# Editing a minibinder against a sulfocyanin-like domain

How do you get a small protein to hold on to a surface made mostly of loops? At this site, on a bacterial sulfocyanin-like C-terminal domain-containing protein, nonpolar side chains lay among polar groups and exposed backbone. A binder had to cover the greasy parts without stripping water from polar atoms it could not pair with.

Target sequence: MRRPMRWTMRVRRGLLLAGTLLLGAVGARAQSAKSGKIDPTWLRADAASKTAEFKLVAGLTEANGGMNFNGFGRGGLVLTVPRGWNVVFHFKNEDPNLPHSVEVIADAEVIPVGPVPPAFEHATTGRIEQGFPTGQGTDVRFVPGKAGSFLIFCAVPGHGVAGMWIRLAVSDAVDKPALATAPER

Starting binder, 71 residues: MLEVEEKESYIEIKFKKKGKYYVLIAPKKSSQTFLIFELDDEGEPLKVARQVLAKDKEEALEEVKKFLEED

Predicted complex (target, then binder):
């Protein structure tokens, strides 16, 4: 969804001299963020405390009818964390239409329709069936003690099947967290 | 004909329309939005057919009836 900027651009000729370059850069940045570009501010890591903090936003864009995390679905975003680190999701629902929740589960070819036992203790937002309404959220704090592939999915029944999930990789082979894109499944 | 099946956290309302099979997924504790899926030949969800607003099972059934009555 593009927010129309109709009130701007009281064209005062001289204000646009170098703006062509700036407009190009701004346009590219905004377009990339909307079309699934990673925002580096989504992930913060502290090696001293072995903590990864991830900004996890349901319905950041209109993609998939709002059933997306940070504009991604169907595994298009991968969060990689070292095994045993403290992981914090700062979850917020920005979808104006749908409630959403978060649960970390074992990777599976068939996405569950609704809640299942989480892969790690405490790896859920709570309110997993009901979801959090627009503008609300909570922190999810867990320690992934087992390496492997996992899903970060919305456990509101039906949403995961509709594609509302991304990937969590827990690795013994990395020393810091990272975000990357991946092909959608 | 509506087939209602209760699961632990949601209710399935299965139905047929014009030779295709569908399921509405109705969360038991959600009061906002439900999804109607078209099913494939194996009975698995194929694609979202409709997003419906309903606050309980009774409204979900009314939305299914509306869907069935459309062209």
């Amino acid at each position: 969804m593009r927010r129309p900027m109709r009130w701007t651009m009281r064209v005062r000729r001289g204000l646009l001299l170098a703006g062509t370059l700036l407009l190009g850069a701004v346009g590219a940045r905004a377009q990339s963020a909307k079309s699934g570009k990673i925002d580096p501010t989504w992930l913060r890591a502290d090696a001293a405390s072995k903590t990864a903090e991830f900004k996890l936003v349901a319905g950041l864009t209109e993609a998939n009818g709002g059933m997306n995390f940070n504009g991604f679905g169907r595994g298009g975003l991968v969060l990689t964390v070292p095994r045993g680190w403290n992981v914090v999701f700062h979850f917020k629902n920005e979808d104006p239409n749908l409630p959403h929740s978060v649960e970390v589960i074992a990777d599976a070819e068939v996405i569950p329709v609704g809640p299942v036992p989480p892969a790690f203790e405490h790896a859920t937002t709570g309110r997993i069936e009901q979801g959090f309404p627009t503008g609300q959220g909570t922190d999810v704090r867990f320690v992934p003690g087992k390496a492997g592939s996992f899903l970060i999915f919305c456990a509101v029944p039906g949403h995961g099947v509709a594609g509302m999930w991304i990937r969590l990789a827990v690795s013994d082979a990395v020393d810091k967290p990272a975000l990357a894109t991946a092909p959608e499944r | 004909m509506l087939e209602v099946e209760e699961k632990e956290s949601y209710i399935e309302i299965k139905f047929k329309k014009k030779g295709k099979y569908y399921v509405l997924i109705a969360p038991k504790k959600s009061s906002q939005t439900f999804l109607i899926f078209e099913l494939d030949d194996e009975g698995e969800p194929l694609k979202v057919a409709r997003q419906v607003l309903a606050k309980d099972k009774e409204e979900a059934l009314e939305e299914v009836k509306k869907f069935l009555e459309e062209d």

All structures and effects on binding here are a model's educated guesses, and none was measured. Each trial edited the best design so far, which I call the template, and was compared with it.

## Trial 1: F37A and P45Q

The F37A/P45Q variant was predicted to bind less tightly than the template. Binder F37, on strand 4, had rested against target G158, V161 and A162, while loop residue P45 also touched V161. The variant had no reliable pose. Removing a phenyl ring and adding a polar amide plausibly left this nonpolar patch poorly covered, though neither edit could be blamed individually.

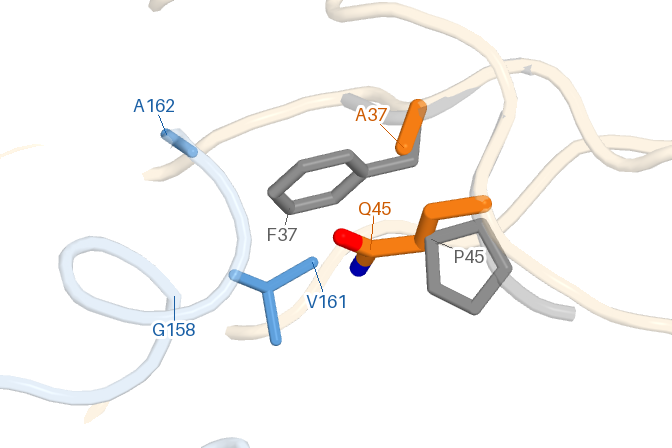
F37A and P45Q laid onto the earlier pose near target G158, V161 and A162, with old side chains gray, new ones orange and target residues blue. Only one of the repeated predictions is pictured each time, with dashes for its possible hydrogen bonds; a bond that most other predictions lack is treated as absent in the text.

## Trial 2: L35I

Swapping in L35I was expected to leave an equally good binder. On strand 4, leucine had reached target M67 and G158. Isoleucine kept only M67, in a shifted pose. A hydrophobic neighbor for the methionine apparently mattered more than its exact branching. The template kept L35.

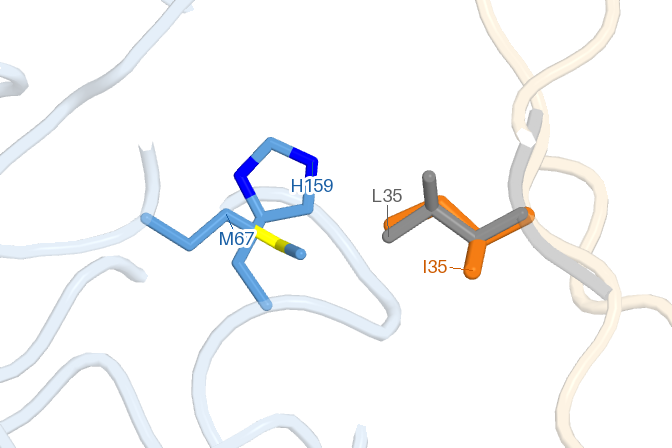
L35I near target M67 and H159, with the old binder laid onto the new pose.

## Trial 3: I25Y and F37Y

For I25Y with F37Y, the computed verdict was detrimental. Binder I25, on strand 3, had lain against target V113 and P157, with F37 covering the patch around target V161. The model could not place the variant with confidence. Extra bulk at 25 or a buried hydroxyl at 37 could each have been responsible, and both edits were dropped.

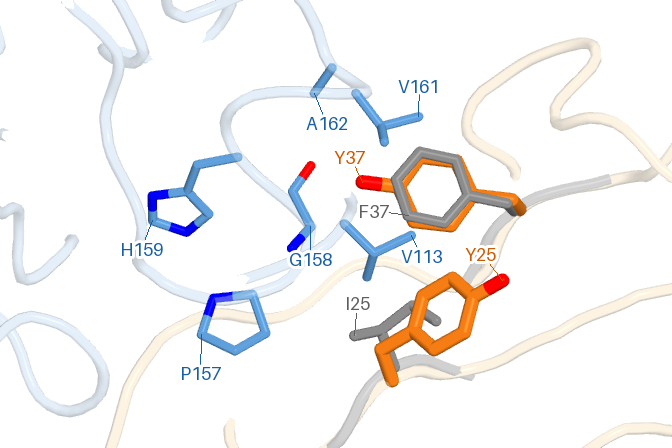
I25Y and F37Y laid onto the earlier pose, with target V113, P157, G158, H159, V161 and A162.

## Trial 4: P27V

With P27V, predicted binding worsened. The binder's strand 3 proline had sat against target P157, and no dependable pose emerged with valine. Since valine is also small and nonpolar, I suspect that the ring's shape or its restraint on the backbone was what counted.

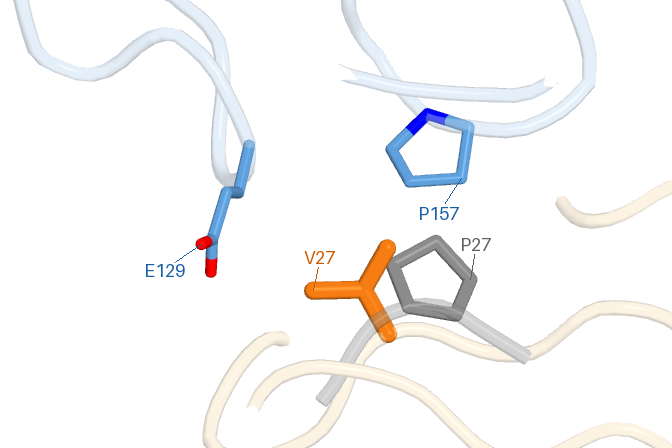
P27V laid onto the earlier pose beside target E129 and P157.

## Trial 5: I25L

Carrying I25L, the binder was impaired in modelled binding relative to the template. Isoleucine's contacts with target V113 and P157 gave way to an uncertain pose. Leucine has the same atoms but branches one carbon farther out, so this spot seemed sensitive to shape. Isoleucine's preference for strands may also have helped.

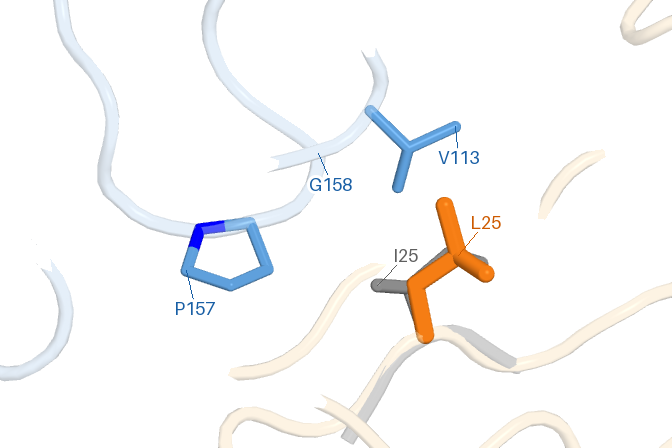
I25L laid onto the earlier pose near target V113, P157 and G158.

## Trial 6: Y10F and Q51M

The affinity of the Y10F/Q51M variant was estimated to be close to the template's. On strand 2, phenylalanine met target V113 and P157 as tyrosine had, although the pose moved. On strand 5, Q51 had only grazed target L98, and methionine found no lasting partner. The tyrosine hydroxyl looked dispensable, unless the two edits offset each other. Neither was kept.

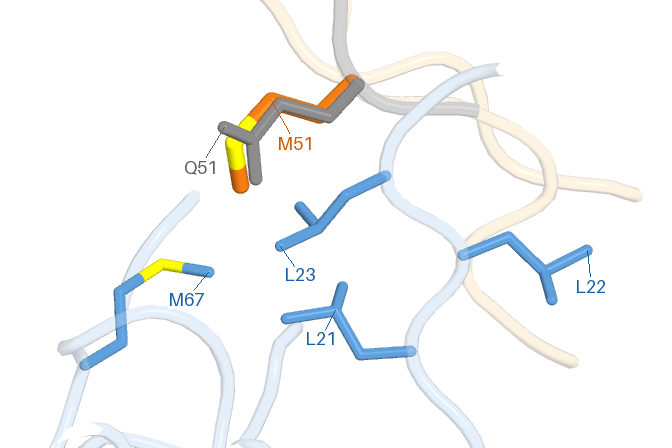
Q51M with target L21, L22, L23 and M67, the old binder laid onto the new pose.

## Trial 7: Y10Q

Taken alone, Y10Q was predicted to bind far less tightly than the template. The ring that had covered target V113 and P157 was gone, and the model found no convincing pose. Together with the tolerated phenylalanine, this suggested that position 10 needed a broad hydrophobic face, which a flexible amide could not supply.

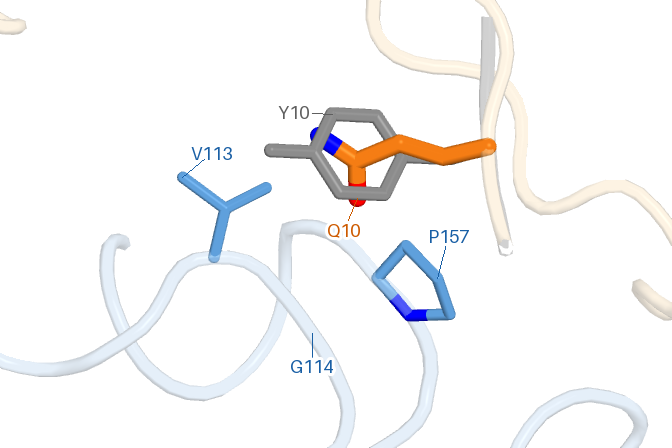
Y10Q laid onto the earlier pose near target V113, G114 and P157.

## Trial 8: S9E

Introducing S9E was expected to make a much weaker binder. This loop serine had sat against target E129, and the variant could not be positioned reliably. The likely reason was repulsion between neighboring carboxylates, perhaps compounded by crowding from the longer side chain.

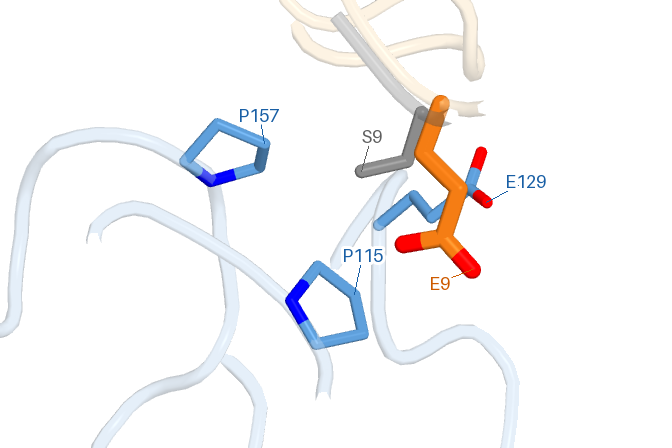
S9E laid onto the earlier pose near target P115, E129 and P157.

## Trial 9: L35F and Q51Y

The computed verdict on L35F with Q51Y was inconsequential. Binder F35 retained leucine's contacts with target M67 and G158 and added H159. Y51 traded a glancing contact with target L98 for packing against M67, and binder K29 gained a salt bridge to target E129. The added contacts brought no predicted advantage, so the starting design remained the template.

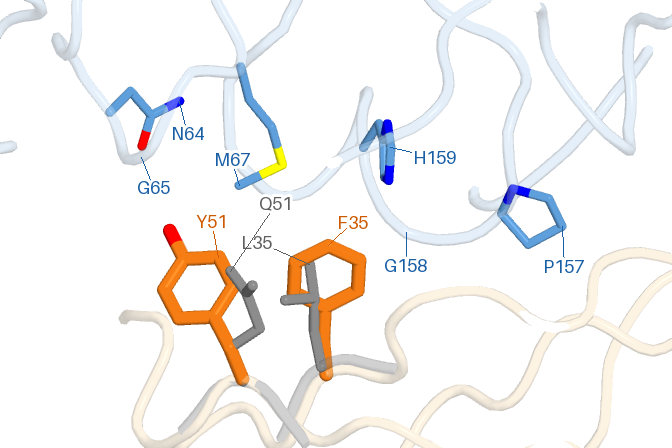
L35F and Q51Y with target N64, G65, M67, P157, G158 and H159, the old binder laid onto the new pose.

## Trial 10: Q51R

With Q51R, predicted binding improved. Where glutamine had brushed target L98, arginine lay against target G65 and hydrogen-bonded to its backbone. The pose shifted, binder K29 paired with target E129, and binder E42 touched target R12.

Arginine's long reach and hydrogen-bond donors suit an exposed loop carbonyl. That bond seemed the best explanation, since neither methionine nor tyrosine had made it and the K29 salt bridge had already appeared without a net gain. This variant became the template.

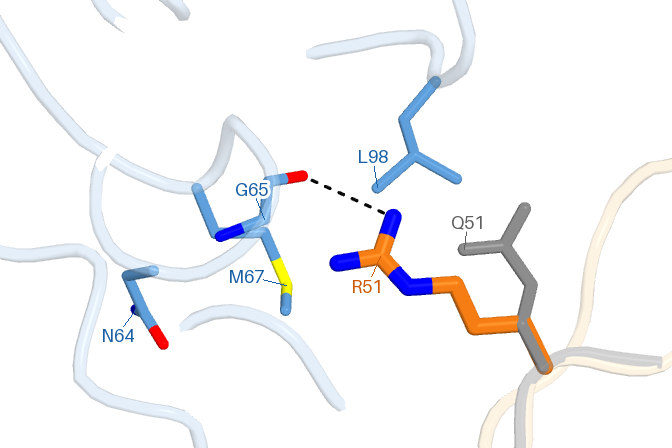
Q51R near target N64, G65, M67 and L98, with the old binder laid onto the new pose.

## Trial 11: K29F

Carrying K29F, the binder was improved in modelled binding over the template. The loop lysine had touched target E129 and Q130 and formed a salt bridge with the former. Phenylalanine gave up the bridge but lay against both residues, and the pose adjusted so that binder S31 met target P99.

An exposed salt bridge often earns little because water competes for both charges. A ring resting on the methylene groups of these polar residues may have been worth more. K29F was carried forward.

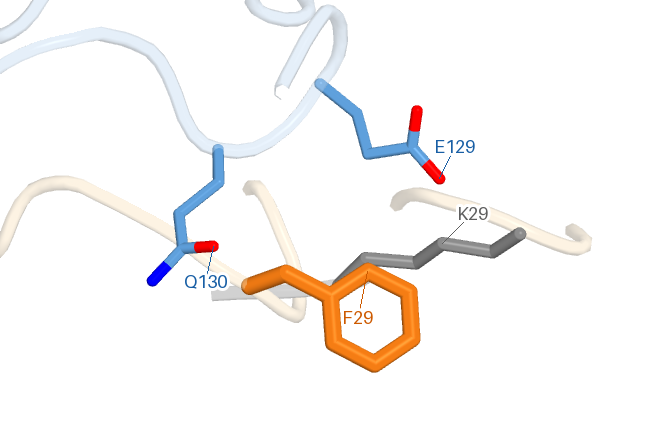
K29F beside target E129 and Q130.

## Trial 12: T33I and E42R

The T33I/E42R variant's affinity was estimated to be higher than the template's. On strand 4, isoleucine took over threonine's contact with target L98, and the pose moved again. Loop position 42 had no persistent target contact in this template or in the variant.

Isoleucine keeps threonine's strand-friendly branching while offering leucine a fully nonpolar partner. That was an appealing explanation, but the charge reversal at 42 could also have contributed. Both edits entered the template.

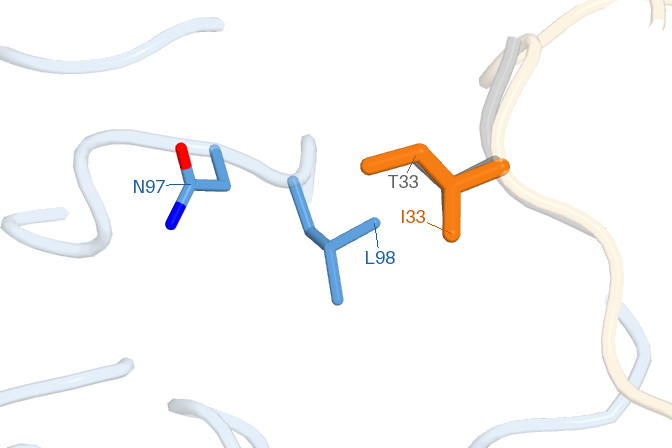
T33I beside target N97 and L98.

## Trial 13: F29V and E44K

Combining F29V and E44K was predicted to weaken binding greatly. Binder F29 had by now been touching only target E129, whereas valine touched both E129 and Q130 in a shifted pose. Loop residue E44 had contacted target V110, which lysine did not. Binder S31 also lost target P99, and binder V48 lost target A162.

The smaller side chain at 29 may have seated the binder less well, but its effect could not be separated from the charge reversal at 44. The template stayed as it was.

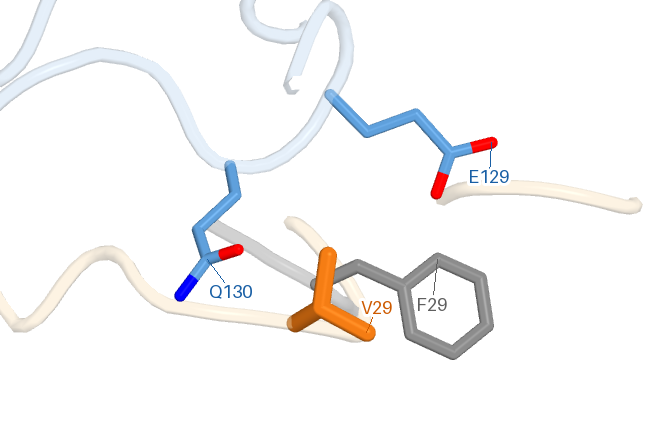
F29V near target E129 and Q130, with the old binder laid onto the new pose.

## Trial 14: E8K

Swapping in E8K was expected to leave binding about the same. Neither side chain at this loop position made a stable target contact. Binder E44 lost its contact with target V110 at no evident cost, suggesting that this contact alone did not explain the previous trial. E8K was not retained.

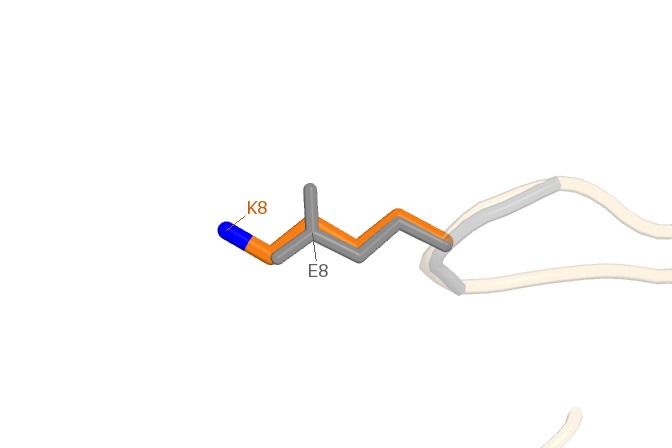
E8K, with no target residue close enough to be drawn.

## Trial 15: L68I and E69G

For L68I with E69G, the computed verdict was beneficial. Both positions lay in the binder's helix and had no sustained target contact before or after, while binder E44 again lost target V110. The contacts did not explain the gain. Both edits were kept.

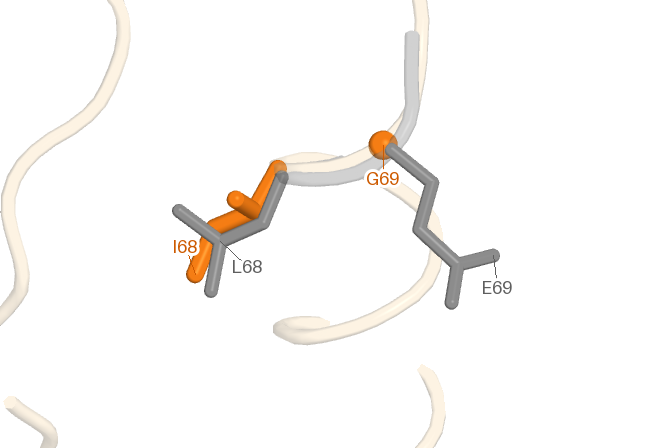
L68I and E69G, with no target residue close enough to be drawn.

## What this target wants from a binder

The best design came from trial 15 and carried K29F, T33I, E42R, Q51R, L68I and E69G. It was predicted to bind far better than the start, with a confidently modelled interface.

Final binder: MLEVEEKESYIEIKFKKKGKYYVLIAPKFSSQIFLIFELDDRGEPLKVARRVLAKDKEEALEEVKKFIGED

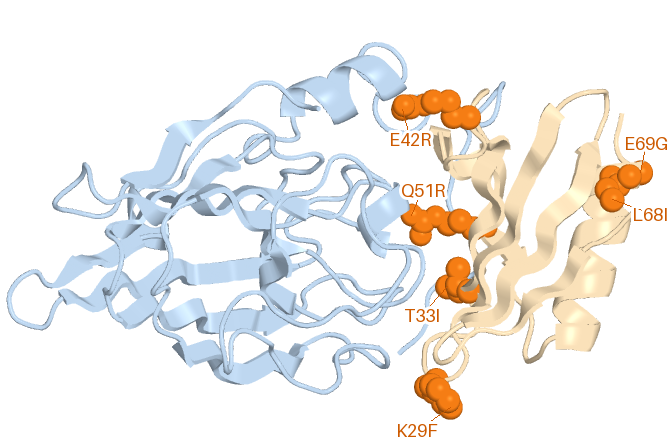
The final complex, with the target pale blue, the binder pale orange and side chains that differ from the start shown as orange spheres.

The predictions favored a closely fitted nonpolar core over target V113 and P157, with an aromatic ring at binder position 10, isoleucine at 25 and proline at 27. Binder F37 and P45 covered the patch around target V161, with V48 against target A162, although F37 and P45 were only changed in paired edits. Position 35, facing target M67, was more forgiving and accepted leucine, isoleucine or, alongside Q51Y, phenylalanine.

Around that core, the predictions favored arginine at 51 to reach the backbone of target G65, phenylalanine at 29 against target E129 and, less certainly, isoleucine at 33 against target L98. Binder serines completed the edge, with S9 beside target E129, S30 hydrogen-bonded to the backbone of target Q130 and S31 against target P99.

The modelling argued most strongly against glutamate at 9, glutamine in place of the ring at 10, and F29V combined with E44K. It also disfavored seemingly conservative swaps at 25 and 27, where exact shape appeared to matter as much as hydrophobicity.